Designing a minibinder against a Segetibacter DUF922 domain-containing protein

Target sequence: MKAFFIVACISTFVTHSFAQDSRIIWNDKQPLQWFDFAGPVNDTSVFDAESFAEVKFTYTFKSPTDFYFDVFANFHKNLSWYKKEYQSEALLKHEQLHFDIAGLYSKRLKAAFDNYQYSNNYKNEIQQIFNEKKIEYHLMQKQYDEETNHSLNKERQKDWEKYIHEQLNETGLQFNVVKK

Starting 64-residue binder: MKKKSTYSWSKAYLPNDDGTLSKATKMTEYNEDGDPVYYYFFVYDDDDDDNSYSFIMVPRHKRR

Structure prediction before any mutation:
């Protein structure tokens, strides 16, 4: 019943939408809902949920003076899943902040790339910037889970929500405040 | 947990919206008890001119 219903409903709506929009680009207007975790549930897994948030960049090199980066975070709806007995509003907030951290790091990576000055070694230098932000991102994600005890520490969850939302706002403010 | 993570590496393929597969490197992080706690996917798509890179970190939760 669930698998057939889910597939049928998804197929019907995809027919009206042209290309399948299986991803949500991080933004501050569209919070995740449990129905966005639309991937196949692994009933034999010992895990209750998996969320797939991606930090991605592409670059386009046309010339040393015409060179740009496209950086974003997206949530993969068709890879992310949860078991129904696991769902709660508190856990959804916890998963939302995992995605917000991905959003933050897409902004930080974009900022690092915007400060990058072209050289003939740009492929290696871009990779170094990417790897540095990747390491920082992984450490923050692990620290978040450690301090919140995977959503069980409500006080620390609230502190992390405030912190990340402030960091997201400061990324915008950082562009408005000239640093020397 | 603080320190004694171990890691394994494998090939993986992630589906694209058009039904094709993107090659990825999967890294699994294990805690001290040998349980997988994180999956990471590193995608390098530099077969064309747009040179695309991404990383995915998949937190996993056991509530019981």
């Amino acid at each position: 019943m669930k698998a057939f219903f889910i597939v049928a409903c998804i197929s019907t709506f995809v027919t009206h939408s042209f290309a399948q929009d299986s991803r949500i680009i991080w933004n501050d207007k569209q919070p995740l809902q449990w129905f966005d975790f639309a991937g196949p549930v692994n009933d034999t897994s010992v895990f209750d949920a998996e969320s797939f948030a991606e930090v991605k960049f592409t670059y386009t090199f046309k010339s040393p003076t015409d060179f740009y980066f496209d950086v974003f975070a997206n949530f993969h709806k068709n890879l992310s899943w949860y078991k129904k007995e696991y769902q709660s509003e508190a856990l959804l907030k916890h998963e939302q902040l995992h995605f917000d951290i991905a959003g933050l790091y897409s902004k930080r990576l974009k900022a690092a790339f915007d400060n990058y000055q072209y050289s003939n070694n740009y492929k290696n230098e871009i990779q170094q910037i990417f790897n540095e932000k990747k390491i920082e991102y992984h450490l923050m994600q692990k620290q978040y889970d450690e301090e919140t005890n995977h959503s069980l520490n409500k006080e620390r969850q609230k502190d992390w929500e405030k912190y990340i939302h402030e960091q997201l706002n400061e990324t915008g403010l950082q562009f408005n405040v000239v640093k020397k | 947990m603080k320190k004694k993570s171990t890691y394994s590496w494998s090939k993986a393929y992630l589906p694209n919206d058009d039904g094709t597969l993107s090659k990825a490197t999967k890294m699994t992080e294990y805690n001290e008890d040998g349980d997988p706690v994180y999956y990471y996917f590193f995608v390098y798509d530099d077969d064309d001119d747009d040179n695309s890179y991404s990383f995915i970190m998949v937190p996993r939760h056991k509530r019981r």

The site on this DUF922 domain-containing protein combines a strand, roughly Asp48 to Tyr59, with a helical face bearing Phe130, Lys134, His138 and Lys142. The binder's fourth strand pairs with the target strand, while side chains from its third and fourth strands meet the helix. All structures and outcomes here are computed predictions, untested by experiment. Each design is made from and compared with the reference, the best binder so far, and mutations always refer to the binder.

1. Tyr40Lys replaces a third-strand ring that rests on target His138. Against the reference, it likely loses heavily on binding and is not kept. No reliable complex is predicted, so new contacts cannot be assigned. A flexible, charged chain may be a poor substitute for a ring on this lysine-bearing helix.

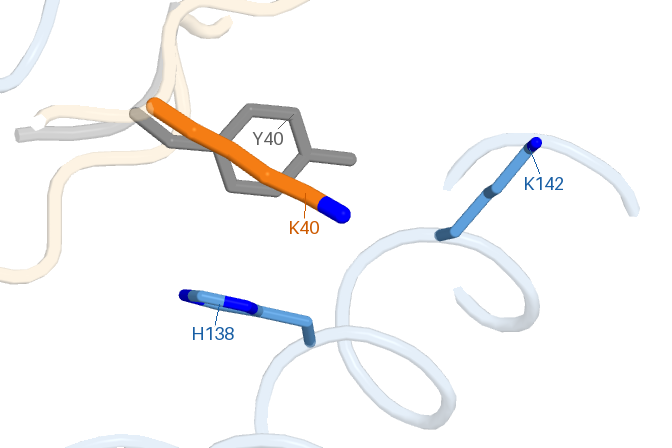
Tyr40Lys beside target His138 and Lys142, with the old side chain gray, the new one orange and target residues blue. Each close-up shows one of several predicted models, with close polar atoms joined by dashes; a bond that most other predictions lack is treated as absent in the text.

2. Pro36Trp changes a loop residue that only grazes target Phe47. Per the model, binding moves neither up nor down, and the reference stands. The tryptophan does pack against Phe47, but this peripheral contact apparently adds little.

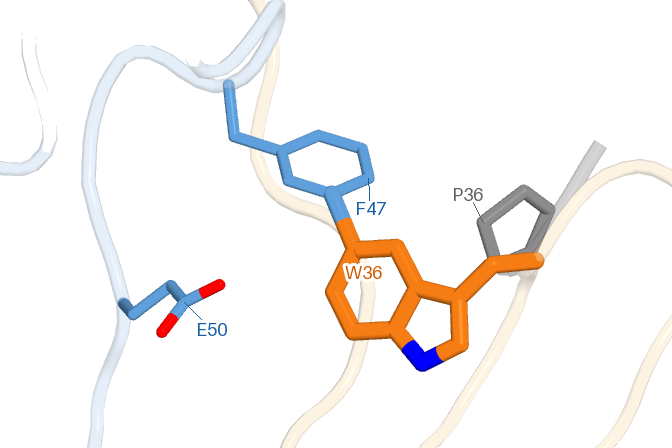
Pro36Trp near target Phe47 and Glu50.

3. Arg60His alters a fourth-strand residue that lies against target Phe47 and forms a salt bridge with target Glu50. In this variant, predicted recognition of the target improves, making it the new reference. Histidine retains the Phe47 contact and hydrogen-bonds to Glu50, while its backbone bonds to target His150. A compact polar ring may serve both aromatic and acidic neighbors with less loss of flexibility than arginine incurs.

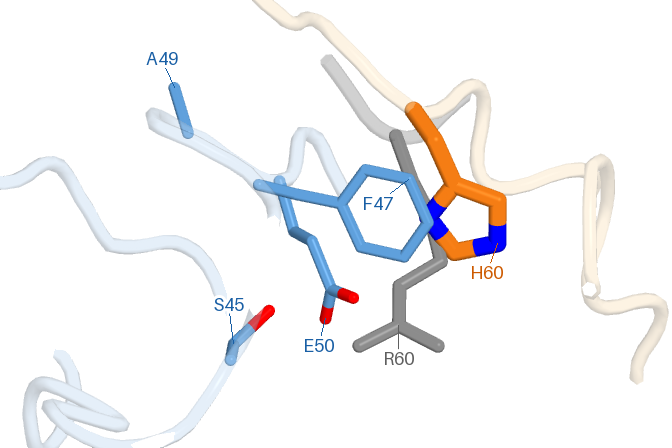
Arg60His with target Phe47, Ala49 and Glu50.

4. Met27Ala/Pro59Phe changes a second-strand methionine with no lasting target contact and a fourth-strand proline that touches target His98. What the pair produces is tighter predicted binding, and both mutations are carried forward. Ala27 makes no steady contact, whereas Phe59 packs against target His98 and Gln141 and forms a backbone hydrogen bond with target Ser51. Binder Met57 gains a backbone bond to target Ala53 and binder Tyr38 bonds to target Asp145, although the bond from binder His60 to target His150 disappears. Proline lacks an amide hydrogen, so its removal plausibly extends strand pairing, but neither mutation is tested alone.

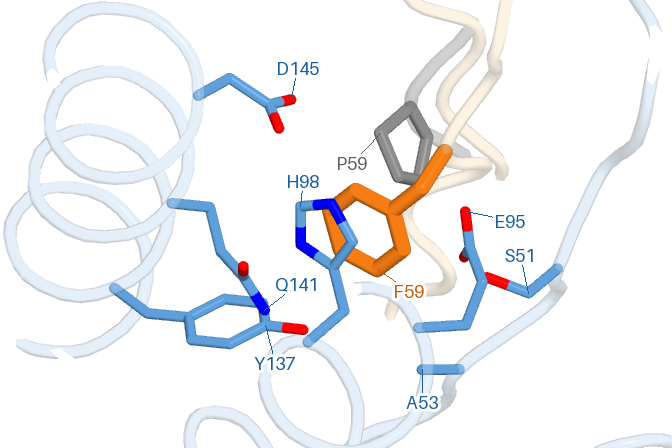
Pro59Phe among target Ser51, His98 and Gln141.

5. Asp18Ser/Ser54Phe replaces a loop aspartate without steady contacts and a fourth-strand serine that hydrogen-bonds to target Glu54 and touches target Lys56. The pair likely loses by a wide margin on binding and is discarded. The model finds no convincing arrangement for the complex. A bulky ring that cannot supply serine's hydrogen bond may suit these charged neighbors poorly, though Asp18Ser could also contribute.

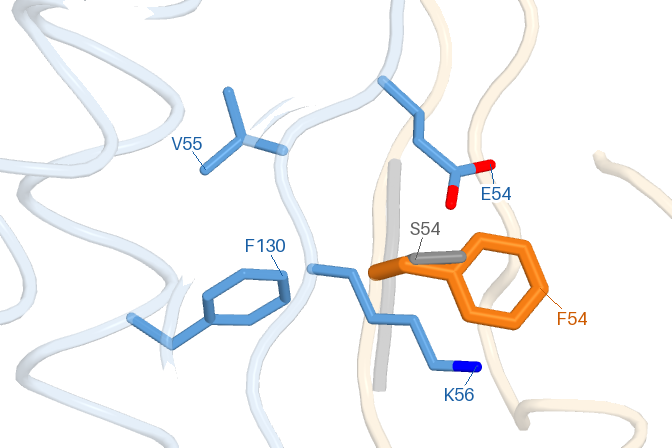
Ser54Phe beside target Glu54 and Lys56.

6. Asn51Pro changes a loop residue just before the fourth strand that packs on target Tyr59 and hydrogen-bonds to it through both backbone and side chain. Per the model, binding moves upward, and this design becomes the reference. Proline keeps the packing and the backbone bond but gives up the side-chain bond. It may steady the entry to the strand, but the contacts alone do not explain the gain.

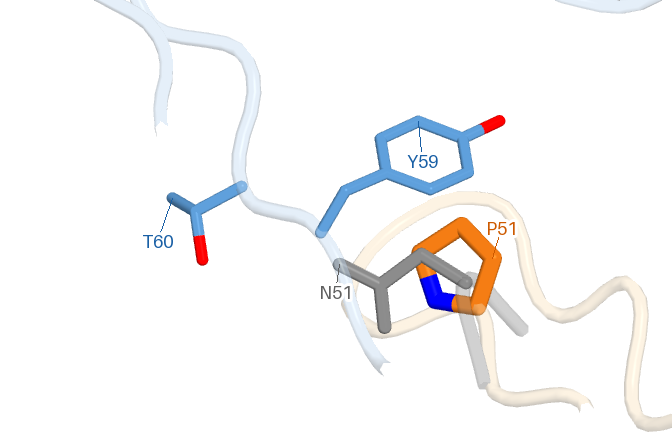
Asn51Pro next to target Tyr59 and Thr60.

7. Tyr53Phe removes the hydroxyl from a fourth-strand ring touching target Phe57, Tyr59, Gln127 and Phe130. Predicted recognition is about equal to that of the reference, so tyrosine stays. Phenylalanine preserves these contacts and the backbone bond to Phe57, suggesting that the hydroxyl is dispensable.

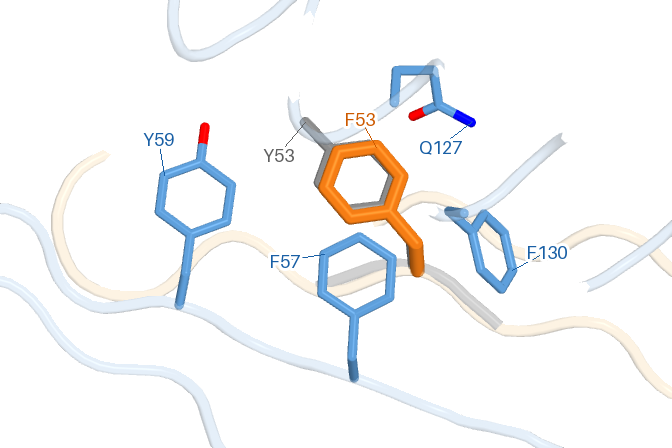
Tyr53Phe among target Phe57, Tyr59, Gln127 and Phe130.

8. Phe55Leu shrinks a fourth-strand side chain that meets target Val55, Phe130, Lys134 and Tyr137. The result is essentially unaltered predicted binding, and the reference is retained. Leucine no longer packs on Val55 or Phe130, but keeps the other two contacts and the backbone bond to Val55. A smaller hydrophobic group seems sufficient.

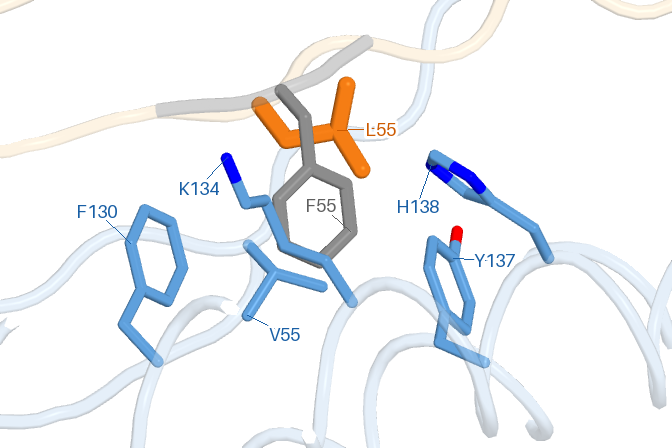
Phe55Leu among target Val55, Phe130, Lys134 and Tyr137.

9. Asp17Glu/Tyr53Phe lengthens a loop residue hydrogen-bonded to target Ser22 and again alters the ring beside target Phe57. Against the reference, the pair likely ties on binding and is not adopted. Glu17 trades Ser22 for a salt bridge with target Arg23, while Phe53 and binder Phe55 lose some packing. These shifts may offset one another.

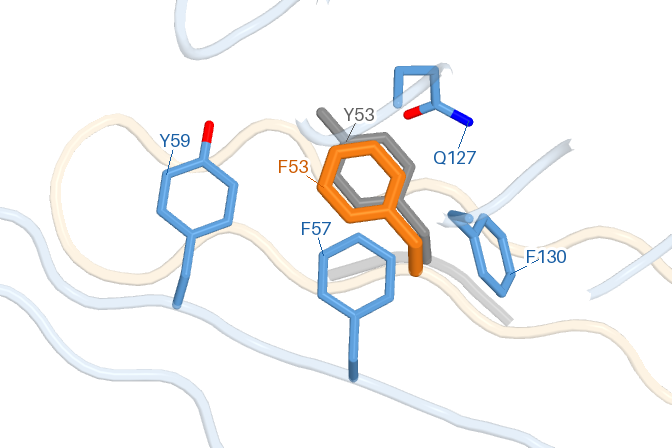
Tyr53Phe with target Phe57, Tyr59, Gln127 and Phe130.

10. Lys2Ser changes an N-terminal residue with no persistent target contact. Modelled binding shifts in neither direction, leaving the reference in place. Serine is equally uninvolved, consistent with a position outside the interface.

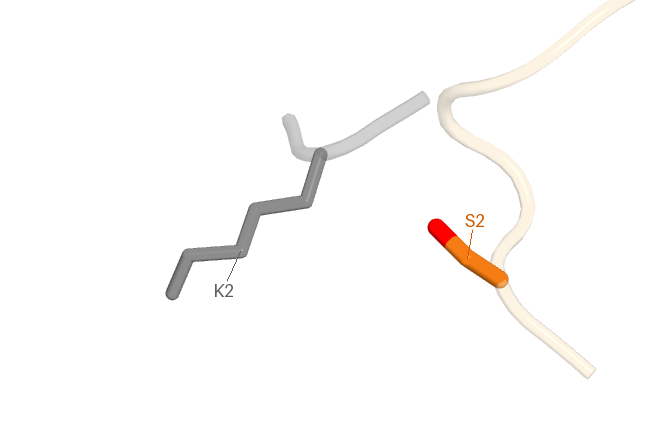
Lys2Ser, with the old binder laid onto the new pose and no target residue near enough to draw.

11. Asp50Ile replaces a loop charge that has no regular partner on the target. Predicted recognition roughly matches the reference, and aspartate stays. Isoleucine touches target Thr58, while binder Met57 loses contact with target Tyr137, apparently for no net benefit.

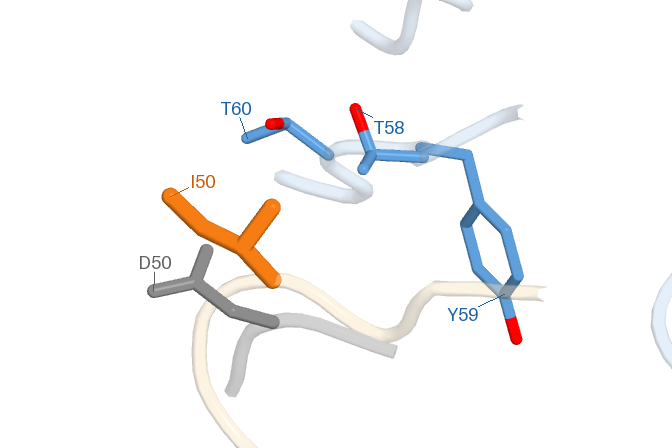
Asp50Ile near target Thr58, Tyr59 and Thr60.

12. Asp17Glu, now alone, extends the side chain bonded to target Ser22. It produces no clear change in predicted binding and is not kept. Glutamate bonds to Ser22 as well, so this loop seems to accommodate either acid.

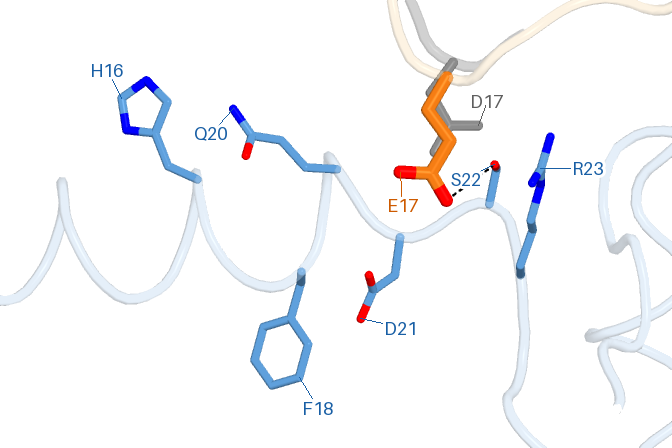
Asp17Glu near target Asp21, Ser22 and Arg23.

13. Pro51Phe/Arg63Leu changes two loop residues, which make backbone bonds to target Tyr59 and Asp48, respectively. The pair likely ties on binding, and the reference stands. Both bonds survive and Phe51 adds packing on target Phe57, but binder Tyr44 loses its contacts with target Phe130 and Lys134. Backbone bonding may matter more here than any particular side chain.

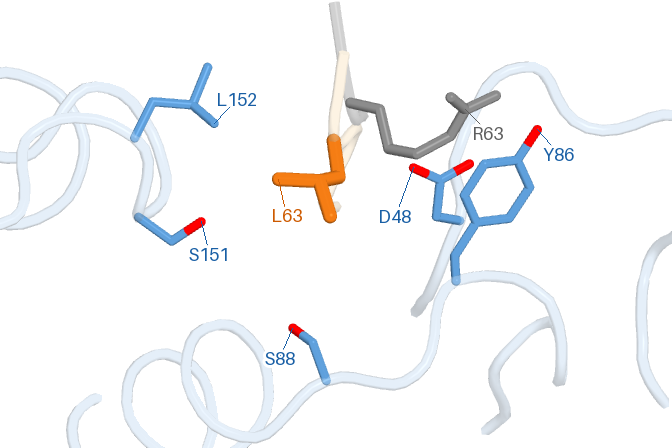
Arg63Leu near target Asp48, Tyr86 and Leu152.

14. Val58Tyr/Phe59Leu alters adjacent fourth-strand residues: the valine touches target Glu50 and Phe52, and the phenylalanine meets target Ser51, His98 and Gln141. Per the model, binding moves sharply downward, and the pair is dropped. Tyr58 retains only Phe52. Leu59 still packs on His98 and Gln141 but lacks the backbone bond to Ser51. Backbone bonds to target Tyr59 and Asp48 also vanish, as does the bond from binder Tyr38 to target Asp145. Strand pairing appears to loosen at both ends, and either mutation could be responsible.

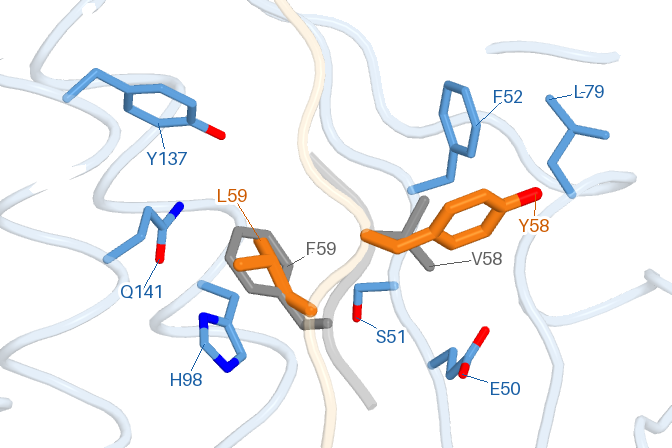
Val58Tyr/Phe59Leu with target Glu50, Ser51, Phe52, His98 and Gln141.

15. Arg64Gln neutralizes the C-terminal side chain, which has no stable hold on the target. Predicted recognition is about the same, so arginine remains. Glutamine reaches target Leu152, probably too marginal a contact to matter.

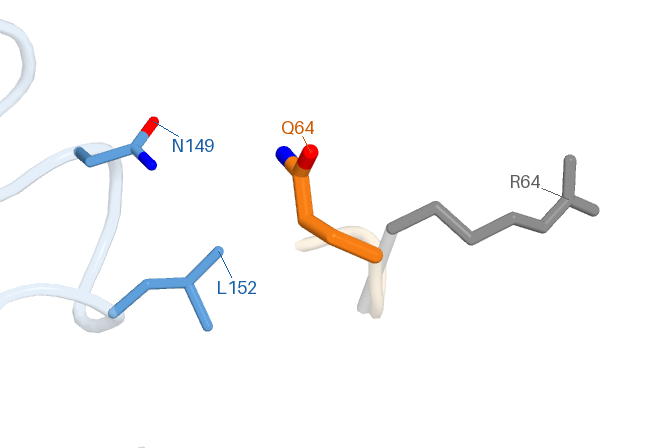
Arg64Gln near target Asn149 and Leu152.

16. Tyr53Glu puts an acid in place of the ring lying among target Phe57, Tyr59, Gln127 and Phe130. This produces little change in predicted binding and is not adopted. Glutamate loses Tyr59 but still packs on both phenylalanines, keeps the backbone bond and hydrogen-bonds to Gln127. Its methylene groups and new polar contact may compensate for the ring.

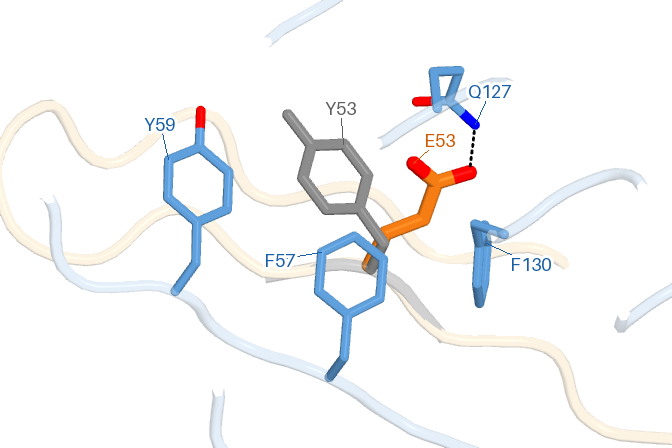
Tyr53Glu among target Phe57, Tyr59, Gln127 and Phe130.

17. Glu29Leu/Lys62Met replaces a second-strand glutamate salt-bridged to target Lys142 and a loop lysine that brushes target Val46, Phe47 and Asp48. Against the reference, the pair likely loses on binding and is set aside. Leu29 only skims target His138, Met62 packs on Val46, and binder Phe55 loses some packing. The missing salt bridge is a plausible cause, although the mutations are not separated.

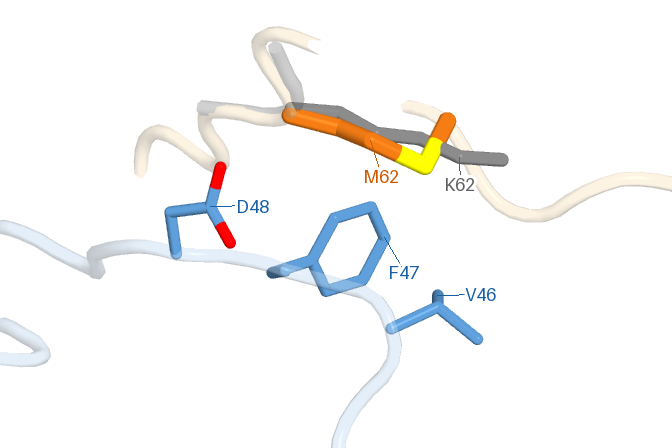
Lys62Met beside target Val46, Phe47 and Asp48.

Design 6 is the best overall, carrying Met27Ala/Asn51Pro/Pro59Phe/Arg60His. Its interface is modelled with confidence, and its predicted binding is far better than that of the starting binder.

Final sequence: MKKKSTYSWSKAYLPNDDGTLSKATKATEYNEDGDPVYYYFFVYDDDDDDPSYSFIMVFHHKRR

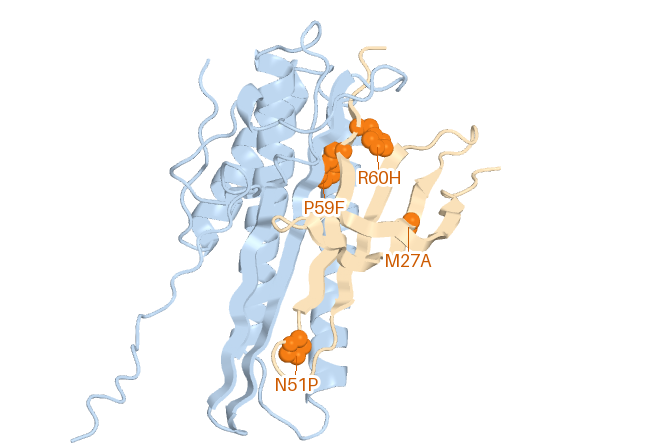
The final complex, with the target pale blue, the binder pale orange and side chains that differ from the start as orange spheres.

The predictions favor a binder whose backbone pairs with the target strand from Asp48 to Tyr59, through binder positions 51, 53, 55, 57, 59 and 61. Along this stretch they favor proline at 51, small polar serine at 54, valine at 58, phenylalanine at 59 and histidine at 60, although the evidence for 54, 58 and 59 comes from paired mutations. Position 53 accepts tyrosine, phenylalanine or glutamate, and position 55 accepts phenylalanine or leucine.

Facing the target helix, the predictions favor keeping the binder's Tyr40 ring against His138 and, less certainly, an acid at 29 opposite Lys142. They argue against lysine at 40 and, tentatively, against bulky rings at 54 or 58 and proline at 59. Extra contacts from the binder's loops and termini bring little predicted benefit.